# Side-chain swaps in a minibinder against a bacterial thioesterase

The target is a bacterial thioesterase.

Target sequence: MEISDYKFSLEFSVRDYECDIQGVVNNANYQHYLEHARHEYLISKGISFSRLHDEGIDLIVLKVEIDYIFPLRSMDRFIVTVDIQREGNVRLAFLQNIFRIPDIKLIARGKVTGVATKKGKPVAPGNLIELLGL

Starting binder sequence: SNNPFDKYSLKELQKIAVKLLDELIARPDLDENARKIAKKIKKKIKKGQMLDQEDHGGFIVLLELGFKKSLSSRTLELFAIAVVAKIKENQ

Predicted structure:
């Protein structure tokens, strides 16, 4: 079964501790925003992290690519989108955008490549989706 | 897998999308940059032009900002997916 090009979105607000003294969000926090959105997406698709753990399944990020286009500042509200595509036999790529709201300014573009493994062996993306009832 | 909007033709999806975007564009309190983006996306959808990943994300965000009180986020996401998919199929 092919993984569909499903979009998911999650709204955030910048917190002061995420910013430098000039009120600009530290670049490392963009990975946190992207990760949290992916986590919530997987939960929304019915993935049980406790069940994955019990079955010995590890979700491993292999590569993170982020284009920083325009800075987020303290008190900004923004939405992180999540899309997914298959890459080859065993890899998944999460394609994510960050948009400031309400002006819909593109803030960042991300691509996160990962793989599921079981007992150290890659598990095909279709099997993971079917196992978890997506 | 089961997108309820997949049963609609491209023309039907385009008509609905344009109507929703026109409603947003007409709101006096819509951010001017968001209005500009809505007009861009409306033009592409009306002409059956491909939406790249950024346009697709922007379309979803616009729909959620505008209509989340009336329709669930899941419904809005599924609609946007169907529009984009039908345009892609029509290339």
């Amino acid at each position: 079964m092919e993984i569909s090009d499903y979009k998911f979105s999650l709204e955030f607000s910048v917190r002061d501790y995420e910013c430098d003294i000039q009120g600009v969000v530290n670049n490392a926090n963009y990975q946190h925003y992207l990760e949290h959105a992916r986590h919530e997406y997987l939960i929304s698709k019915g993935i049980s992290f406790s069940r994955l753990h019990d079955e010995g399944i590890d979700l491993i990020v292999l590569k993170v690519e982020i284009d920083y286009i325009f800075p987020l500042r303290s008190m900004d509200r923004f939405i992180v989108t999540v899309d997914i595509q298959r890459e080859g036999n065993v890899r998944l790529a999460f394609l994510q955008n960050i948009f400031r709201i309400p002006d819909i300014k593109l803030i960042a573009r991300g691509k996160v490549t990962g793989v599921a493994t079981k007992k150290g062996k890659p598990v095909a993306p279709g099997n993971l989706i079917e196992l978890l009832g997506l | 897998s089961n997108n309820p909007f997949d049963k609609y033709s491209l023309k039907e999806l385009q008509k609905i999308a344009v109507k929703l975007l026109d409603e947003l564009i007409a709101r006096p309190d819509l951010d001017e940059n968001a209005r500009k983006i809505a007009k861009k996306i409306k033009k592409k959808i009306k002409k059956g032009q491909m939406l790249d990943q950024e346009d697709h994300g922007g379309f979803i965000v616009l729909l959620e900002l505008g209509f989340k009180k009336s329709l669930s986020s899941r419904t809005l996401e599924l609609f946007a997916i169907a529009v984009v998919a039908k345009i892609k199929e029509n290339q």

All structures and outcomes described here are computed predictions, untested by experiment.

## p.Asn33Trp

Introduced into the starting binder, p.Asn33Trp is predicted to be neutral for binding. Asn33, in helix 2, hydrogen-bonds to the backbone of target Asp103, whereas tryptophan rests against target Asp103 and Lys105. This packing, with new contacts at binder Gln53, may offset the lost bond. The starting binder remains the reference, the best design so far, which changes only when a swap improves on it.

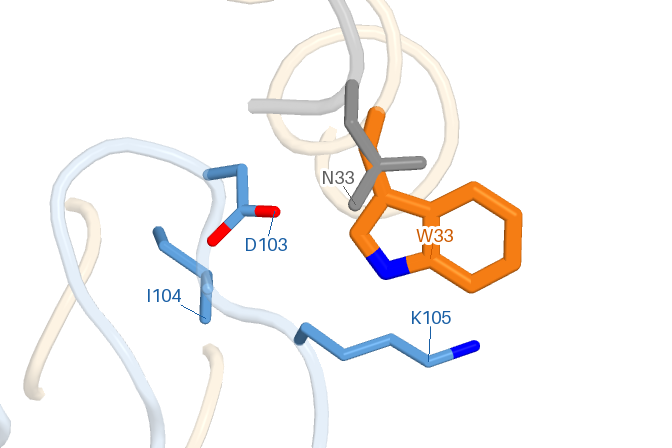
The p.Asn33Trp swap, with the old side chain in gray, the new one in orange, and target Asp103, Ile104 and Lys105 in blue. Only one of the repeated predictions is pictured each time, with dashes for its possible hydrogen bonds; the description keeps to bonds found in a majority of the models.

## p.Ala34Asn

Applied to the reference, p.Ala34Asn yields a looser predicted binder. Ala34, in helix 2, lies against target Asp103, and their backbones share a hydrogen bond. The variant cannot be placed reliably on the target, suggesting that so close an approach leaves little room for asparagine.

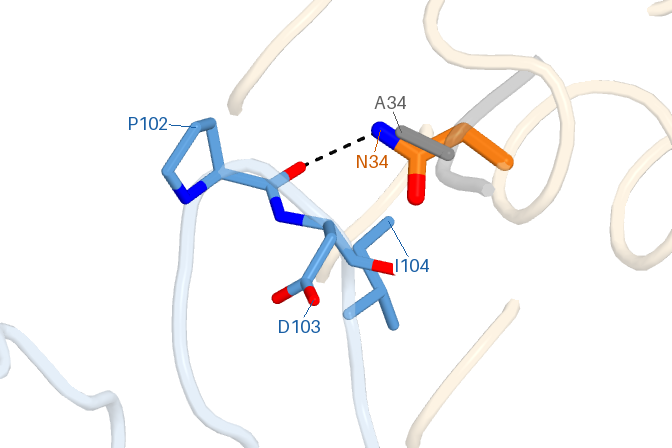
The p.Ala34Asn swap beside target Pro102, Asp103 and Ile104.

## p.Glu54Arg

The swap p.Glu54Arg leaves the binder far weaker in prediction. Glu54, in helix 3, contacts target Leu106 and forms a salt bridge with target Arg109. With arginine, no dependable binding mode emerges, plausibly because two positive charges now face each other.

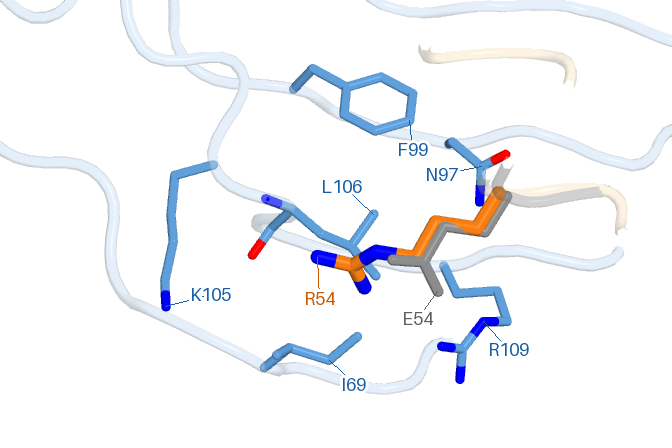
The p.Glu54Arg variant laid onto the reference pose, near target Phe99, Leu106 and Arg109.

## p.Gly57Val

In helix 3, p.Gly57Val is a large setback for predicted binding. Gly57 only grazes target Lys7, Thr81 and Phe99, and the valine design has no convincing bound arrangement. Glycine probably lets the helix lie close to the target's strands, where a branched side chain would not fit.

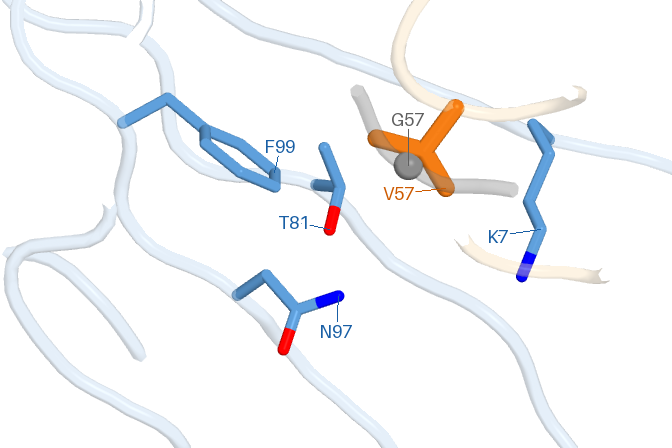
The p.Gly57Val swap among target Lys7, Thr81, Asn97 and Phe99.

## p.Glu54Tyr

With p.Glu54Tyr, the modelled binder is equivalent to the reference. Tyrosine gives up the salt bridge to target Arg109, keeps the contact with target Leu106 and adds one with Phe99. Aromatic packing can apparently replace the ion pair, which suggests that arginine suffers from its charge more than from the missing bridge.

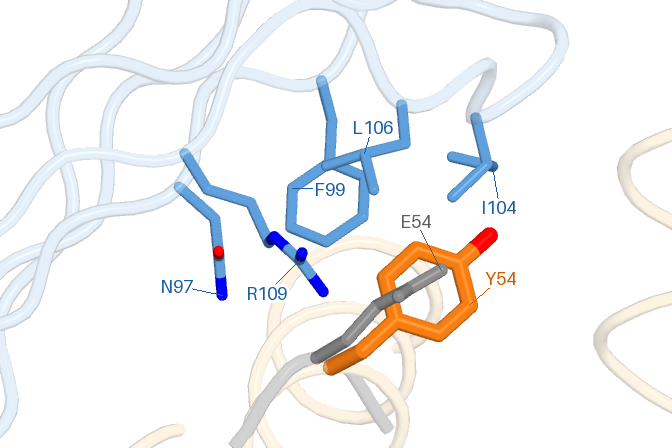
The p.Glu54Tyr swap with target Phe99, Leu106 and Arg109.

## p.Leu78Phe

The swap p.Leu78Phe is expected to leave an equally good binder. Leu78, in helix 4, just reaches target Tyr6, while phenylalanine settles against it. The fuller contact brings no evident advantage, so leucine stays.

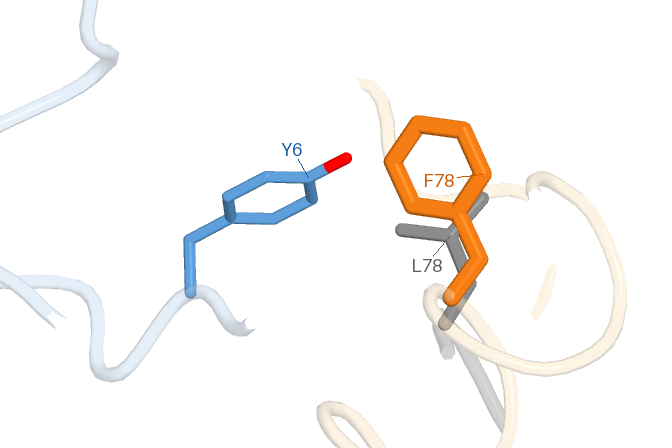
The p.Leu78Phe swap next to target Tyr6.

## p.Ile81Asn

Introduced into helix 4, p.Ile81Asn improves predicted binding, and this design becomes the reference. Both side chains lie against target Tyr6. Elsewhere, binder Glu77 gains contact with target Phe8, while binder Ala34 loses its backbone hydrogen bond to target Asp103. A small amide may suit this polar target loop better than isoleucine, but the contacts do not clearly explain the gain.

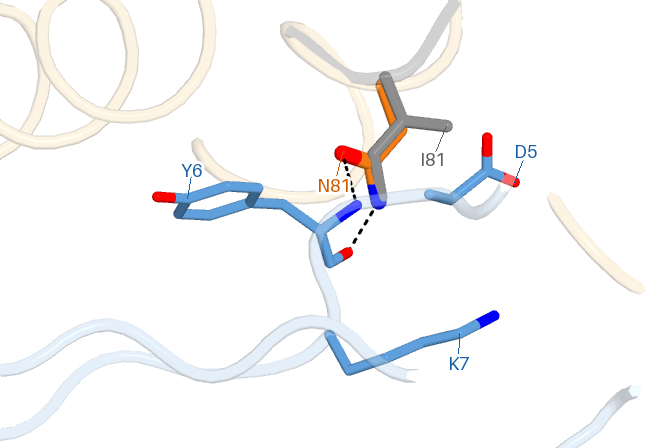
The p.Ile81Asn swap alongside target Asp5, Tyr6 and Lys7.

## p.Ile37Thr

Applied to the new reference, p.Ile37Thr loosens computed binding. Ile37, in helix 2, presses against target Ile104, which threonine hardly reaches. The smaller, more polar side chain probably sacrifices a useful hydrophobic contact.

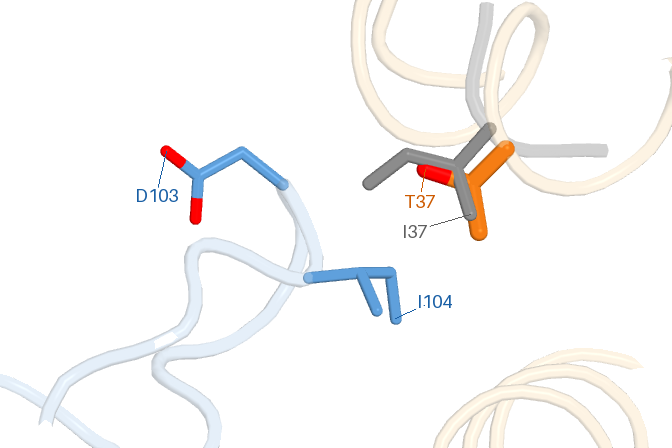
The p.Ile37Thr swap near target Asp103 and Ile104.

## p.Asp31Lys

The charge reversal p.Asp31Lys leaves predicted strength about the same. Asp31, in a binder loop, touches target Asp103. Lysine touches target Pro102 as well, and binder Ala34 regains its backbone hydrogen bond. No salt bridge forms with Asp103, so charge seems to matter little here.

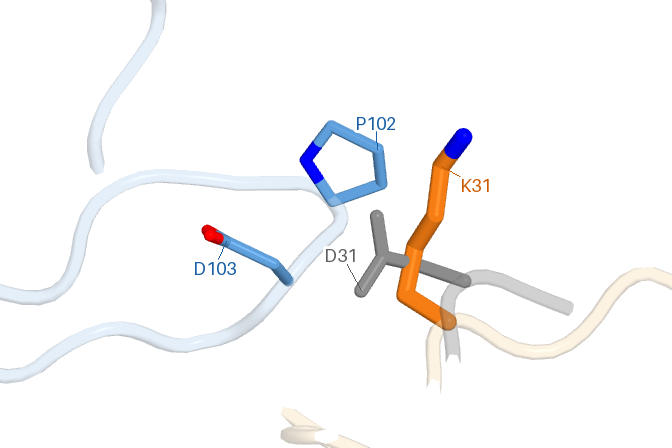
The p.Asp31Lys swap beside target Pro102 and Asp103.

## p.Gly58Lys

Placed in helix 3, p.Gly58Lys is a large improvement for predicted binding and is carried forward. Glycine scarcely meets target Phe99 and Ile104, whereas lysine lies against both. Binder Glu54 also shifts from target Leu106 to Phe99. The gain probably comes from lysine's long hydrocarbon stem covering this hydrophobic patch, while its charged tip can remain in water.

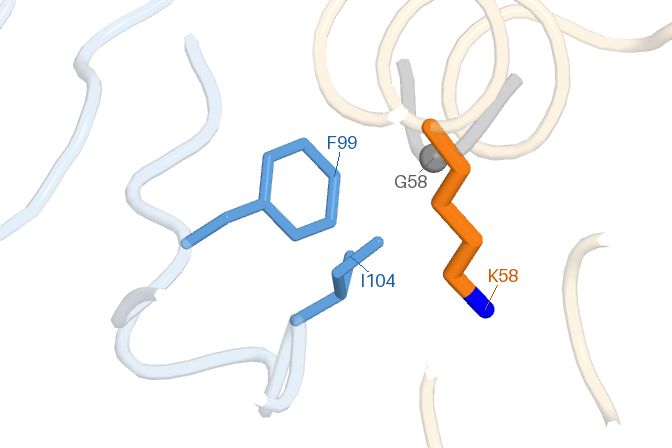
The p.Gly58Lys swap with target Phe99 and Ile104.

## p.Ala85Glu

Applied to the reference, now carrying Lys58 and Asn81, p.Ala85Glu yields an equivalent binder in prediction. Ala85, in helix 4, brushes target Asp5, and glutamate brushes target Ile3 instead. Although binder Arg74 gains a hydrogen bond to target Tyr6, position 85 itself appears peripheral.

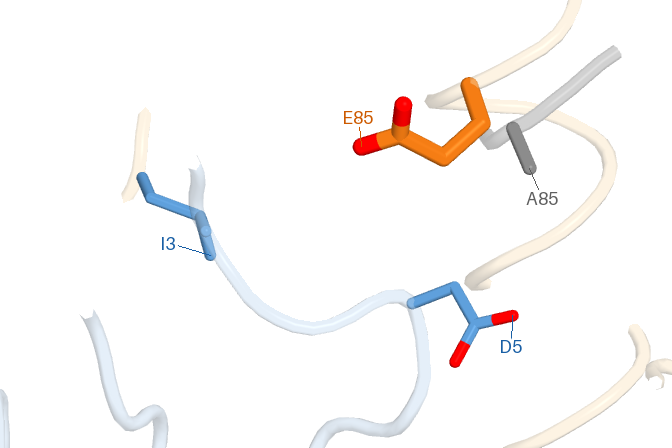
The p.Ala85Glu swap near target Ile3 and Asp5.

## p.Ile60Leu

The swap p.Ile60Leu leaves the modelled binder as good as before. Both isomers reach from helix 3 to target Lys7, and leucine also meets target Ser9. Binder Arg74, Glu77 and Asn81 lose contacts with target Phe8, Ser9 and Lys7, respectively, which may cancel any benefit.

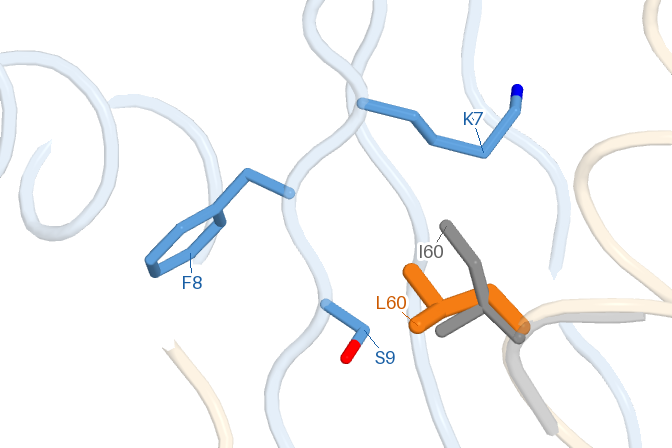
The p.Ile60Leu swap alongside target Lys7, Phe8 and Ser9.

## p.Leu62Trp

Introduced into helix 3, p.Leu62Trp is a severe setback for computed binding. Leu62 is one of several binder residues gathered around target Ile104. The tryptophan design finds no reliable position on the target, probably because its bulky rings overcrowd this cluster.

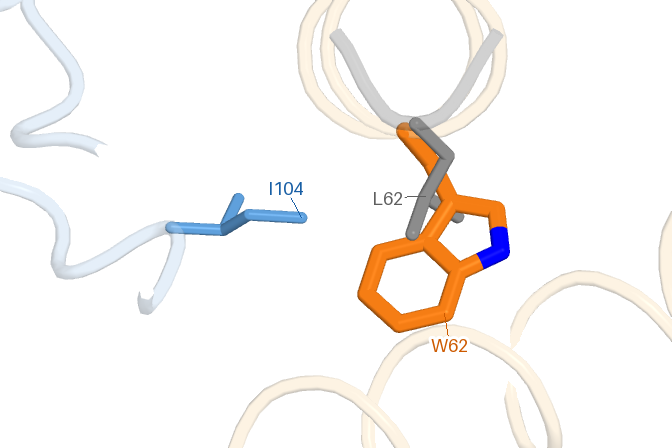
The p.Leu62Trp swap next to target Ile104.

## p.Glu64Lys

The swap p.Glu64Lys yields a tighter predicted binder, which becomes the reference. At this helix 3 position, both residues hydrogen-bond to target Ser9, but lysine also leans on target Ile79. Binder Asn81 meanwhile loses contact with target Asp5. The added packing or the removal of negative charge could account for the gain.

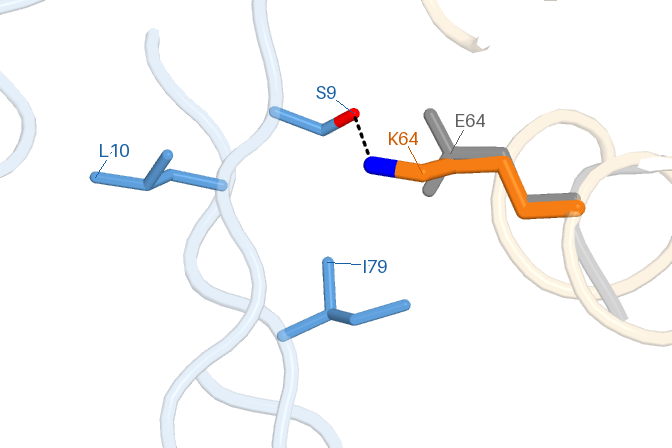
The p.Glu64Lys swap with target Ser9, Leu10 and Ile79.

## p.Ala85Ser

After p.Ala85Ser, the binder is predicted to be equally good. Alanine's glancing contact with target Asp5 disappears, and serine finds no lasting partner. As with glutamate, the result suggests that position 85 contributes little.

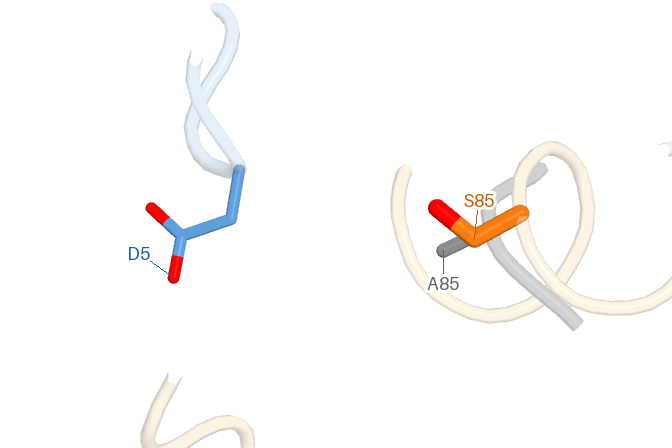
The p.Ala85Ser swap near target Asp5.

## p.Lys64Leu

Introduced into the reference, p.Lys64Leu is neutral for modelled binding, so lysine stays. Leucine loses the hydrogen bond and only skims target Ser9 and Ile79, while binder Gln53 and Asn81 each lose a contact with target Lys7. Since leucine nevertheless matches lysine, the earlier gain probably owes more to removing glutamate than to lysine's own contacts.

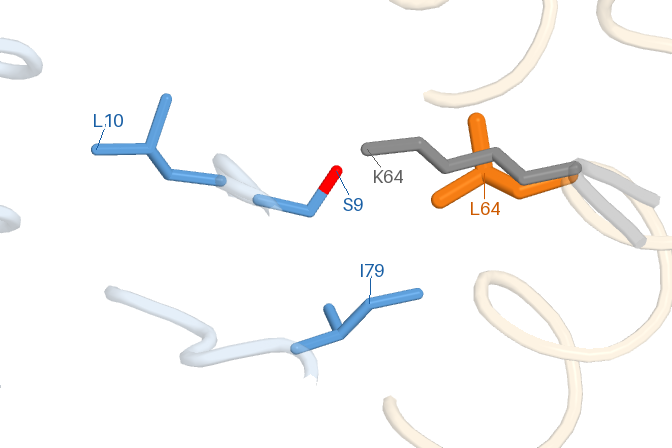
The p.Lys64Leu swap beside target Ser9, Leu10 and Ile79.

## p.Gln53Tyr

Applied to helix 3, p.Gln53Tyr yields a looser binder in prediction. Gln53 contacts target Leu95 and hydrogen-bonds through its own backbone to target Lys7. Tyrosine spreads over target Ile3, Leu95 and Asn97, but the bond is lost. The ring may displace the binder's backbone, costing more than the wider packing returns.

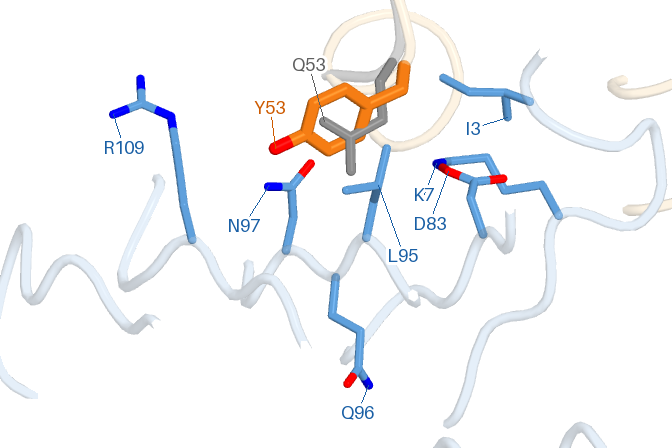
The p.Gln53Tyr swap among target Ile3, Lys7, Leu95 and Asn97.

## p.Gly58Lys + p.Glu64Lys + p.Ile81Asn

The best design of the series carries p.Gly58Lys + p.Glu64Lys + p.Ile81Asn. It ranks far above the start in predicted binding, and its interface is modelled with confidence.

Final binder sequence: SNNPFDKYSLKELQKIAVKLLDELIARPDLDENARKIAKKIKKKIKKGQMLDQEDHGKFIVLLKLGFKKSLSSRTLELFANAVVAKIKENQ

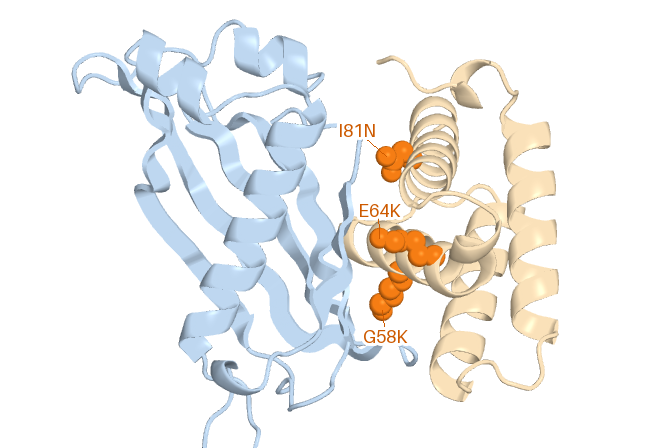
The whole final complex, with the target in pale blue, the binder in pale orange and the side chains that differ from the start as orange spheres.

The predictions favor a binder that lays helix 3 across the target's strands and covers target Phe99 and Ile104. Binder Ile37, Lys58, Val61, Leu62 and Leu65 supply this largely nonpolar cover, with a long side chain preferred at 58 and medium-sized hydrophobic ones at 37 and 62. Helix 4 meets the target from Tyr6 to Ser9, and asparagine is favored over isoleucine at binder position 81, which in the final model hydrogen-bonds to the backbone of target Lys7.

Elsewhere on the binder, the models favor small residues at 34 and 57, glutamine over tyrosine at 53, glutamate or tyrosine at 54, and lysine or leucine over glutamate at 64. Positions 31, 33, 60, 78 and 85 tolerate the swaps tried. The changes most strongly disfavored are arginine at 54, opposite target Arg109, and added bulk at 57 or 62.